Designing an antibody Fv against an IS110 family transposase

The target is an IS110 family transposase from Acidobacteriota, possibly just one domain of it. The site spans strand residues Y6 to D10, S17 to I21 and I28 to L33, the G23 to L27 loop, and nearby F43 and E56.

Target sequence: MNHAKYIGMDVHQATISVAVIDGTGKLIMECILETRAVTILEFIQGLHGSLSLTFEEGTSAAWLHDLLKPHVRELQL

Starting Fv: VH: QVQLVQSGAEVKKPGASVKVSCKASGYTSRFILDHWVRQAPGQGLEWMGYILPYFGTAEYNQKFKDRVTMTRDTSTSTVYMELSSLRSEDTAVYYCARYYLGKSRRDYWGQGTLVTVSS VL: DVVMTQSPLSLPVTLGQPASISCRSSQSLLDIFGILSLHWFQQRPGQSPRRLIYKGSPRSSGVPDRFSGSGSGTDFTLKISRVEAEDVGVYYCSQSIQGLLTFGGGTKVEIK

The two are predicted to dock like this:
């Protein structure tokens, strides 16, 4: 249960803003990624624990949903 | 649109405590981060700490660590900053500021709360 | 502690002309992903601050494109390409390299 990671993503055409909070409510990471499938997947696969990911409202997320669904416990728009 | 509305101005004596509130009119989220920043008259901005209101967890500027406590009430969407053992140099406008982690395009600021510490 | 030093402290400008504000940090603000943890804020007279630039160069929502941020690990610049009357105020840089913030001392921009 304390292995939970909460990931927030705000997706733009060229970049993604990312934040990660652990299960104890500590901000452990805030960064910016290139909007590229390889980069995003490498980032997600480098995180340990039970992953819950949320996109910003209004994100066109179809390709991202398909990319990330197999690698996270929860995926919310 | 998110609005942050802070409690009103306060006058305090040295050695007292003050608790400033910041009520949000927005949605709740694990990714909300609320900063507290103060500004003494004629001076620059000084960061005091932040709270993650979903979790109730906080991080404090070392300068204030022994005197500041940040809390929240989830039922009223309100965060609080309490500063104890007040001194005259604590006279300042105190701001709350909210942004969403992983949604870095926007910030929202309260209107500020003047706290005056005088004998 | 990371020290943020701004220059100049006061910057008189002419409407329509460019303006440039410098900020220097006592240590590198590049995080482990190569992203700058450097931000710029504006405080107009009598108002609360607002963020203009985050993570080195991206603009916050609603910030006109005449504002641009640039820099390297310890030296940073905020530029206003064509100063407007509404740009009067105090500008602050800040850092968040370890999740904790430090503000610079501020640069007051005035129309001459």
């Amino acid at each position: 249960m304390n292995h939970a990671k909460y990931i927030g993503m705000d997706v733009h055409q060229a970049t993604i803003s990312v934040a990660v909070i652990d299960g104890t409510g500590k901000l452990i990471m805030e960064c910016i990624l290139e909007t590229r499938a390889v980069t995003i997947l490498e980032f997600i696969q480098g995180l340990h624990g039970s992953l819950s990911l949320t996109f910003e409202e209004g994100t066109s997320a179809a390709w991202l949903h398909d990319l990330l669904k197999p690698h996270v416990r929860e995926l919310q728009l | 649109q998110v609005q942050l509305v802070q409690s009103g101005a306060e006058v305090k004596k040295p050695g007292a405590s003050v608790k400033v509130s910041c009520k949000a009119s927005g949605y709740t989220s694990r990714f909300i981060l609320d900063h507290w920043v103060r500004q003494a008259p004629g001076q620059g901005l000084e960061w005091m700490g932040y709270i993650l209101p979903y979790f109730g967890t906080a991080e404090y500027n070392q300068k204030f660590k022994d005197r500041v406590t940040m809390t929240r009430d989830t039922s009223t969407s309100t965060v609080y900053m309490e500063l104890s053992s007040l001194r005259s140099e604590d006279t300042a406008v105190y701001y709350c500021a909210r942004y969403y982690l992983g949604k870095s395009r926007r910030d929202y600021w309260g209107q500020g709360t003047l706290v005056t510490v005088s004998s | 502690d990371v020290v943020m030093t701004q220059s100049p402290l006061s910057l008189p400008v002419t409407l329509g002309q460019p303006a440039s504000i410098s900020c220097r940090s006592s240590q590198s603000l590049l995080d482990i992903f190569g992203i700058l943890s450097l931000h710029w804020f504006q405080q107009r007279p009598g108002q609360s601050p607002r963020r203009l630039i985050y993570k080195g160069s991206p603009r916050s929502s609603g910030v006109p494109d005449r504002f641009s941020g640039s820099g390297s690990g310890t030296d940073f610049t905020l530029k206003i390409s064509r100063v407007e009357a509404e740009d009067v105020g105090v500008y602050y840089c800040s850092q968040s390299i370890q999740g904790l913030l430090t503000f610079g001392g501020g640069t007051k921009v005035e129309i001459k």

Numbering is sequential along each chain. Binder residues carry VH or VL, and unprefixed residues are the target's. All structures and binding outcomes here are computed, not measured. Each variant is compared with the template, the best design so far, which at first is the starting Fv.

Relative to the template, VH Y50->F with VH E59->R is predicted to bind far worse. VH Y50 only grazes L27, but VH E59 forms a salt bridge with K26. Arginine would face that lysine with a like charge, a plausible cause, although the two mutations are not separated.

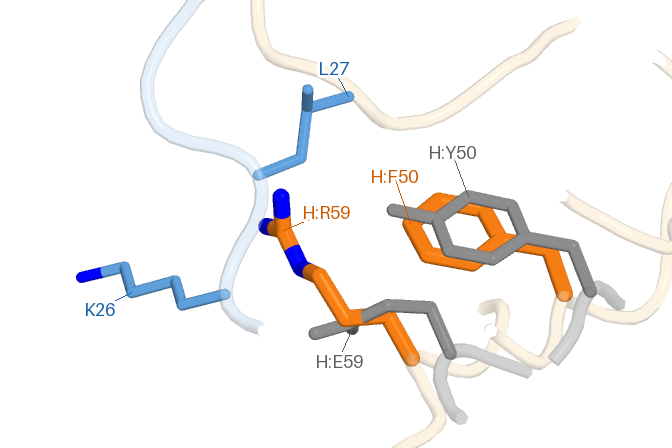
VH Y50->F and VH E59->R near K26 and L27, with old side chains in gray, new ones in orange and target residues in blue. Throughout, dashed lines are the polar contacts of just the one model drawn; the text counts only contacts that most of the models share.

In the variant with VH F31->K, VH Y50->M and VL D31->Q, the predicted interaction is greatly weakened. VH F31 lies against Y6, I7, G8 and I21, a largely nonpolar patch that should suit a ring better than a charge. The other two template residues make only glancing contacts.

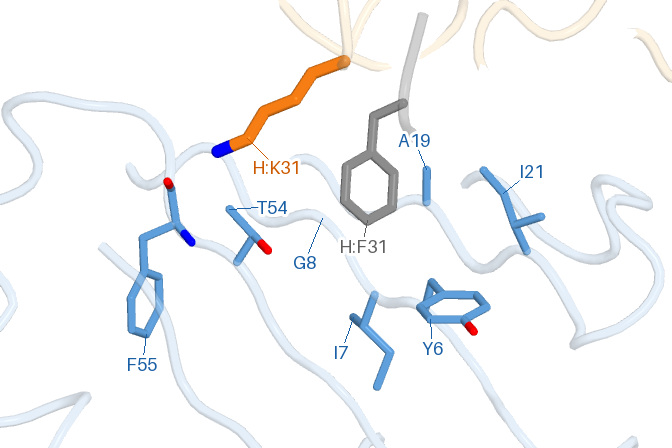
VH F31->K overlaid on the template pose, near Y6, I7, G8 and I21.

Combining VH F31->M and VH Y50->V is expected to leave the binder far less able to bind. No reliable placement on the target emerges. Both replacements are hydrophobic, so the ring shape at one or both positions may matter.

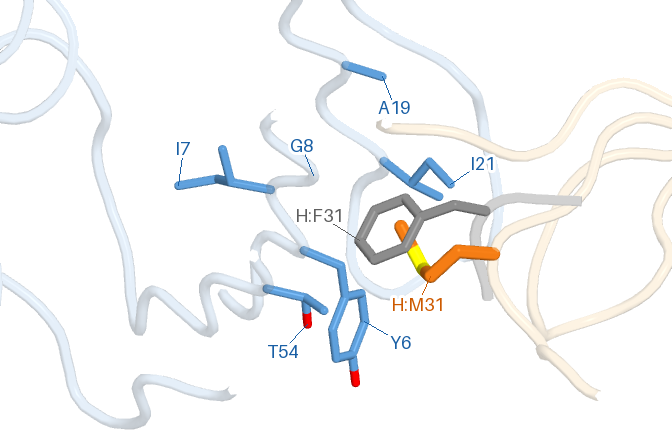
VH F31->M overlaid on the template pose, near Y6, G8 and I21.

When VH G102->L, VH K103->R, VH R105->D and VL L36->T are introduced, predicted binding declines sharply. In the template, the three VH residues converge on D10 through a backbone hydrogen bond, packing and a salt bridge, respectively. Aspartate at VH 105 could turn attraction into repulsion, but the four mutations share the result.

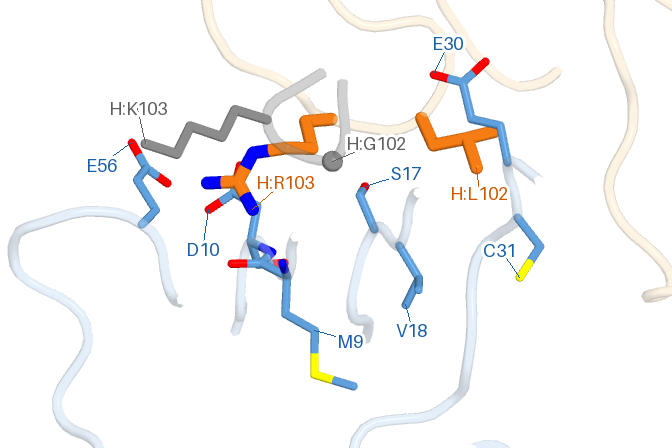
VH G102->L and VH K103->R overlaid on the template pose, near M9, D10 and E56.

If the binder acquires VH Y99->F, VH R105->N and VL F33->Y, the complex is expected to be much less stable. Asparagine cannot keep the VH R105 salt bridge to D10, and the hydrogen bond to H12 is also at risk. The other mutations merely remove a hydroxyl near E30 and add one near M29, C31 and F43.

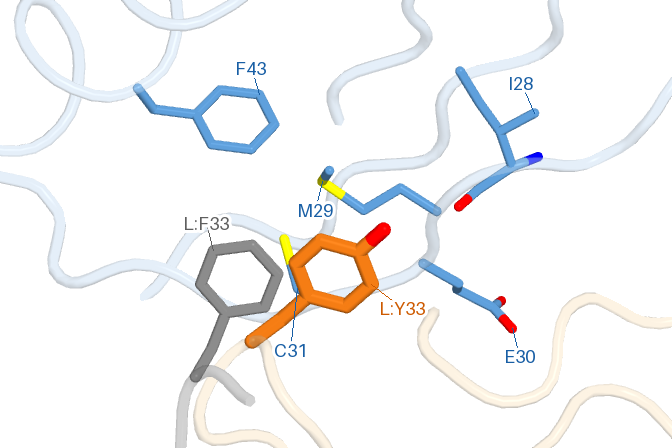
VL F33->Y overlaid on the template pose, near M29, C31 and F43.

With VL D31->L and VL F33->Q in place, the binder is predicted to fall far behind the template. VL D31 hardly reaches E30, whereas VL F33 covers M29, C31 and F43. Polar glutamine is probably a poor partner for that hydrophobic cluster.

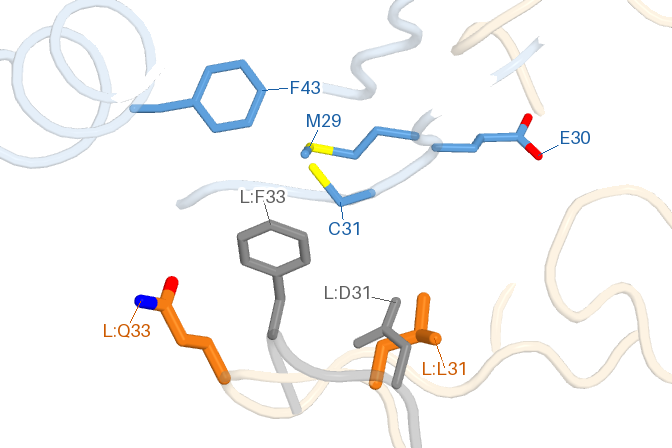
VL F33->Q and VL D31->L overlaid on the template pose, near M29, E30, C31 and F43.

Against the template, VH F31->L with VH L101->E is computed to bind much more weakly. The pair removes the ring from the Y6 patch and puts a carboxylate where VH L101 meets I21 and L27. Either could spoil the nonpolar packing.

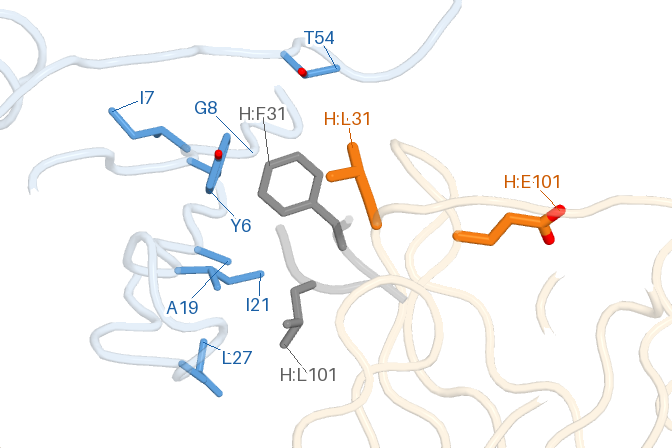
VH F31->L and VH L101->E overlaid on the template pose, near Y6, I21 and L27.

In the VH F55->L, VH L101->F and VH G102->H variant, the modelled interaction is severely weakened. VH F55 normally rests on Y6, I21 and G25. Shrinking it while adding two adjacent rings to CDR-H3 may leave a gap in one place and crowding in another.

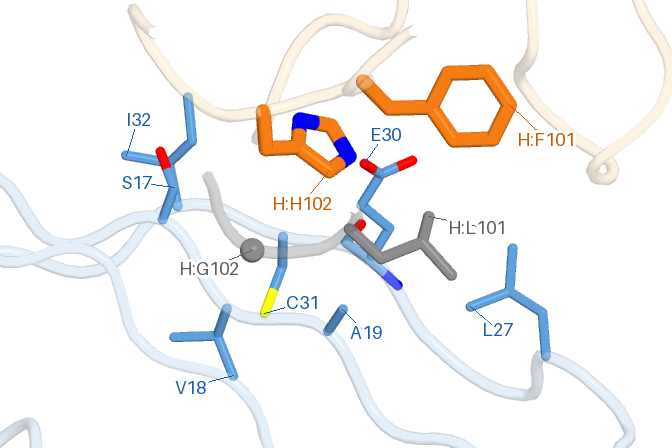
VH G102->H and VH L101->F overlaid on the template pose, near V18, A19, L27 and E30.

The set VH F31->V, VH T57->Q and VH R105->H is expected to make the binder much less able to bind. It disturbs the packing on Y6, the VH T57 hydrogen bond to the G25 backbone and the D10 salt bridge together, so no single cause stands out.

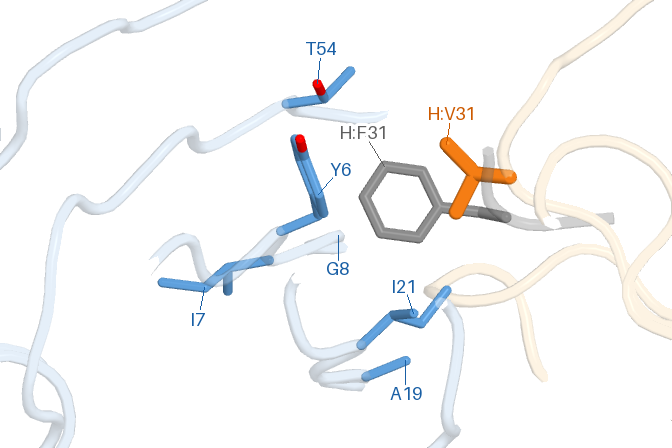
VH F31->V overlaid on the template pose, near Y6, G8 and I21.

When VH F55->L and VH G102->S enter the template, computed binding drops steeply. Both variants carrying VH F55->L lack a dependable pose, suggesting that the ring matters. Both also replace VH G102, however, and serine might disturb its backbone bond to D10.

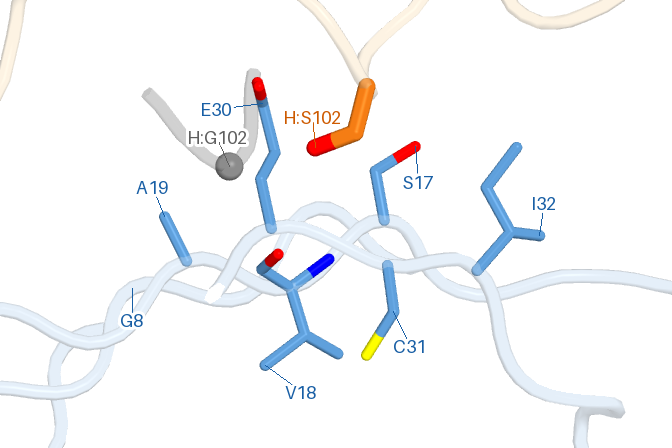
VH G102->S overlaid on the template pose, near G8, V18 and A19.

Given VH I32->T and VH G102->L, the complex is predicted to be more stable, and this variant becomes the template. VH 32 has no lasting target contact before or after. VH L102 trades the backbone bond to D10 for packing on G8, M9 and E56, plausibly filling space over the target's glycine. VH F31 also gains A19, and VL K55 leaves I32 and forms a salt bridge with E30. The earlier loss with VH G102->L therefore probably reflects its different companion mutations.

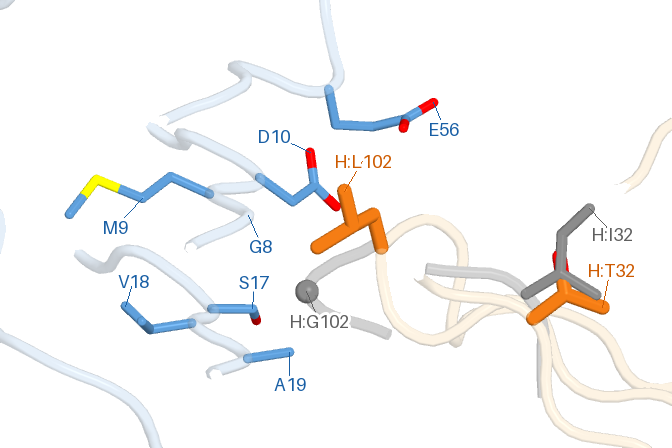
VH G102->L and VH I32->T, with G8, M9, D10 and E56.

With VH L52->I and VH L102->E in place, the binder is expected to underperform the template by a wide margin. Glutamate replaces the leucine packing with a negative charge near D10 and E56, which likely repel it. Isoleucine may also fit differently where VH L52 touches I21.

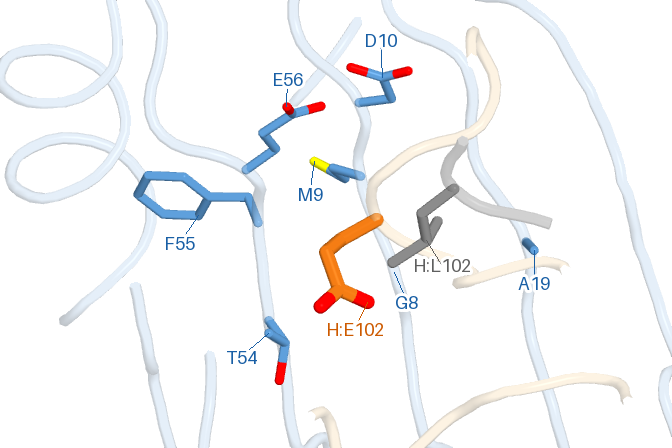
VH L102->E near G8, M9, D10 and E56.

Relative to the template, the variant with VH L52->N, VH T57->G and VH A58->T is predicted to bind better, and all three mutations are carried forward. VH N52 gives up I21 and takes over the hydrogen bond to the G25 backbone from VH 57, where glycine now bonds backbone to backbone with T24. VH T58 just brushes K26. VH Y50 gains a hydrogen bond to the L27 backbone, VH F55 reaches T24 and VH E59 packs on K26, while VH L102 loses M9. The benefit seems to come from pairing more fully with the loop's backbone.

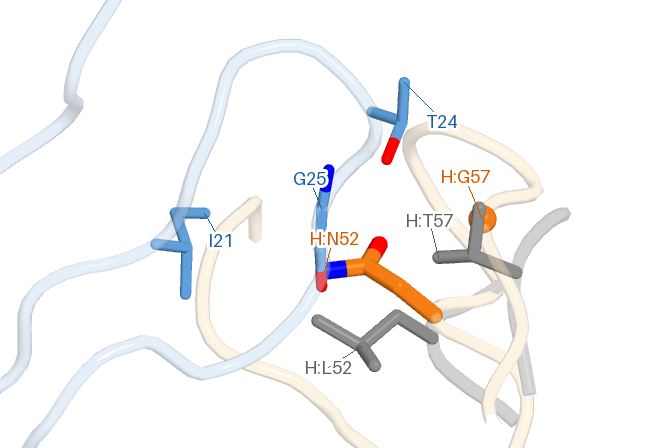
VH L52->N and VH T57->G near I21, T24 and G25.

In the variant with VH Y50->D, VH N52->R, VH F55->R and VH E59->V, the predicted interaction is greatly weakened. These residues supply the hydrogen bonds to L27 and G25, the ring against Y6 and I21, and the acid beside K26. Two long, positive arginines probably fit poorly around this lysine-bearing loop.

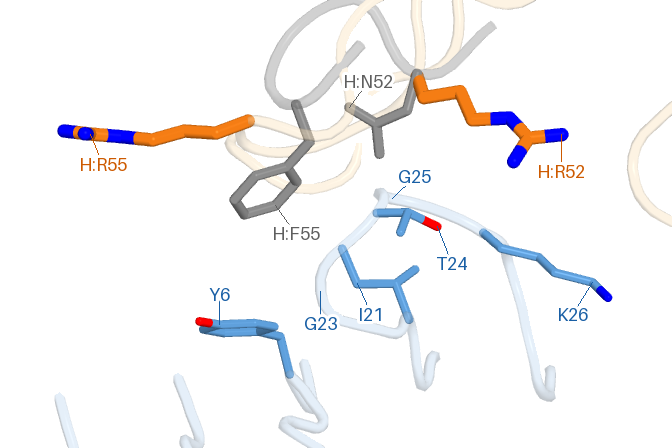
VH F55->R and VH N52->R near Y6, I21, G25 and K26.

The combination of VL D31->N, VL F33->Y, VL I35->D and VL S37->F is expected to leave the binder better able to bind, and it becomes the template. VL N31 hydrogen-bonds to the E30 backbone, where aspartate made only a slight contact and may have been repelled. VL D35 keeps the packing on I32, bonds to its backbone and adds C31. VL F37 newly packs on E30. VL Y33 keeps the same partners, C31, L33 and F43, so tyrosine is tolerated in this setting. None of the four can be credited alone.

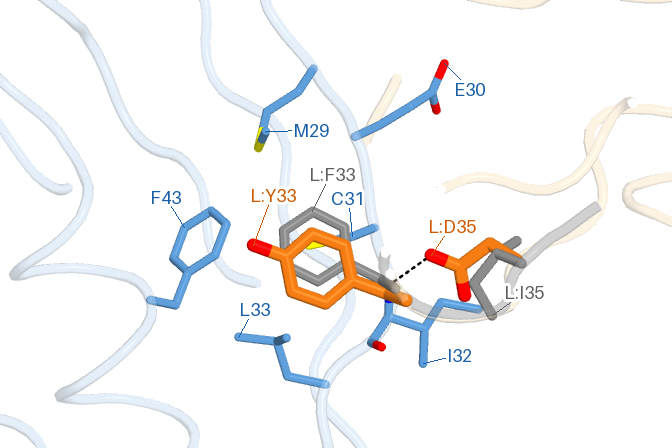
VL F33->Y and VL I35->D near C31, I32, L33 and F43.

When VH R30->V, VL D35->E and VL Q98->N are introduced, predicted binding declines. VL E35 retains the aspartate's contacts, but VH V30 only skims Y6 and I21 where arginine packed on Y6, and VL N98 loses faint contacts with L27 and I28. The shorter side chains at those two positions are the likelier cause.

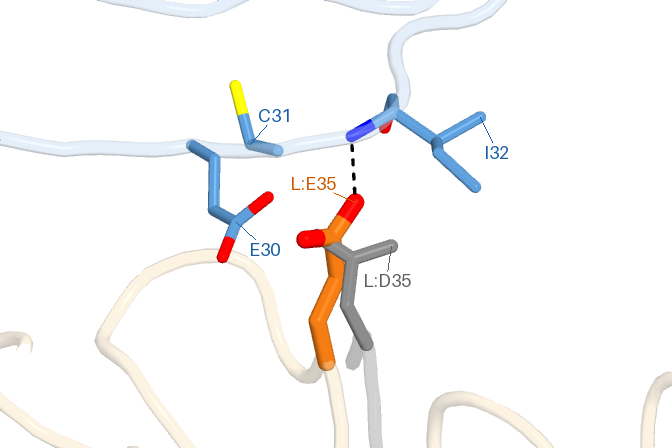
VL D35->E near E30, C31 and I32.

Assuming the binder acquires VH F55->I and VH L101->T, the modelled complex is less stable. VH I55 keeps T24 and G25 but loses Y6 and I21, and VH T101 only grazes A19, L27 and E30, on which leucine packed. A new hydrogen bond from VH Y99 to E30 apparently does not compensate.

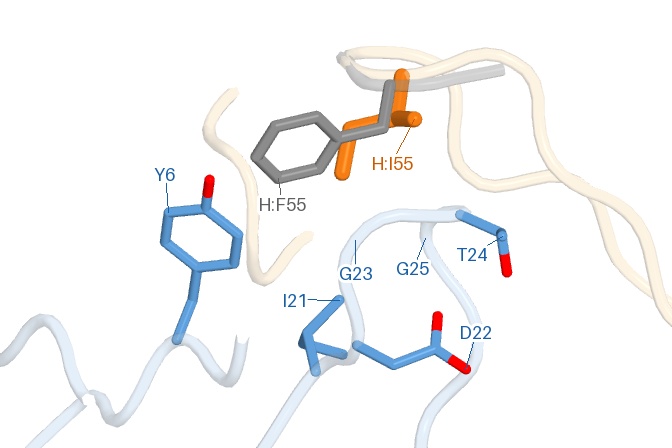
VH F55->I near Y6, I21, T24 and G25.

The best design overall carries VH I32->T, VH L52->N, VH T57->G, VH A58->T, VH G102->L, VL D31->N, VL F33->Y, VL I35->D and VL S37->F. It is predicted to bind far better than the starting Fv, with a confidently modelled interface.

Final Fv: VH: QVQLVQSGAEVKKPGASVKVSCKASGYTSRFTLDHWVRQAPGQGLEWMGYINPYFGGTEYNQKFKDRVTMTRDTSTSTVYMELSSLRSEDTAVYYCARYYLLKSRRDYWGQGTLVTVSS VL: DVVMTQSPLSLPVTLGQPASISCRSSQSLLNIYGDLFLHWFQQRPGQSPRRLIYKGSPRSSGVPDRFSGSGSGTDFTLKISRVEAEDVGVYYCSQSIQGLLTFGGGTKVEIK

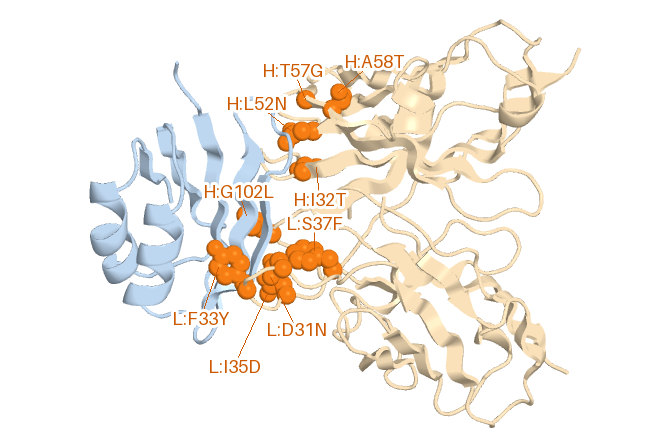
The final complex, with the target in pale blue, the binder in pale orange and side chains that differ from the start as orange spheres.

The predictions favor broad nonpolar coverage of this target: phenylalanines at VH 31 and VH 55 over Y6 and I21, leucines at VH 101 and VH 102 over A19, L27 and G8, and an aromatic ring at VL 33 against C31, L33 and F43. Around that core they favor hydrogen bonds to the target backbone, from VH G57, VH N52 and VH Y50 to T24, G25 and L27, and from VL N31 and VL D35 to E30 and I32. Charges pair up, VH E59 with K26, VH K103 with D10 and VL K55 with E30.

They disfavor shrinking the hydrophobic anchors or making them polar, and placing acids near D10 and E56 or arginines near K26. Because every variant changes several residues, these preferences are firmer for groups of contacts than for any one position.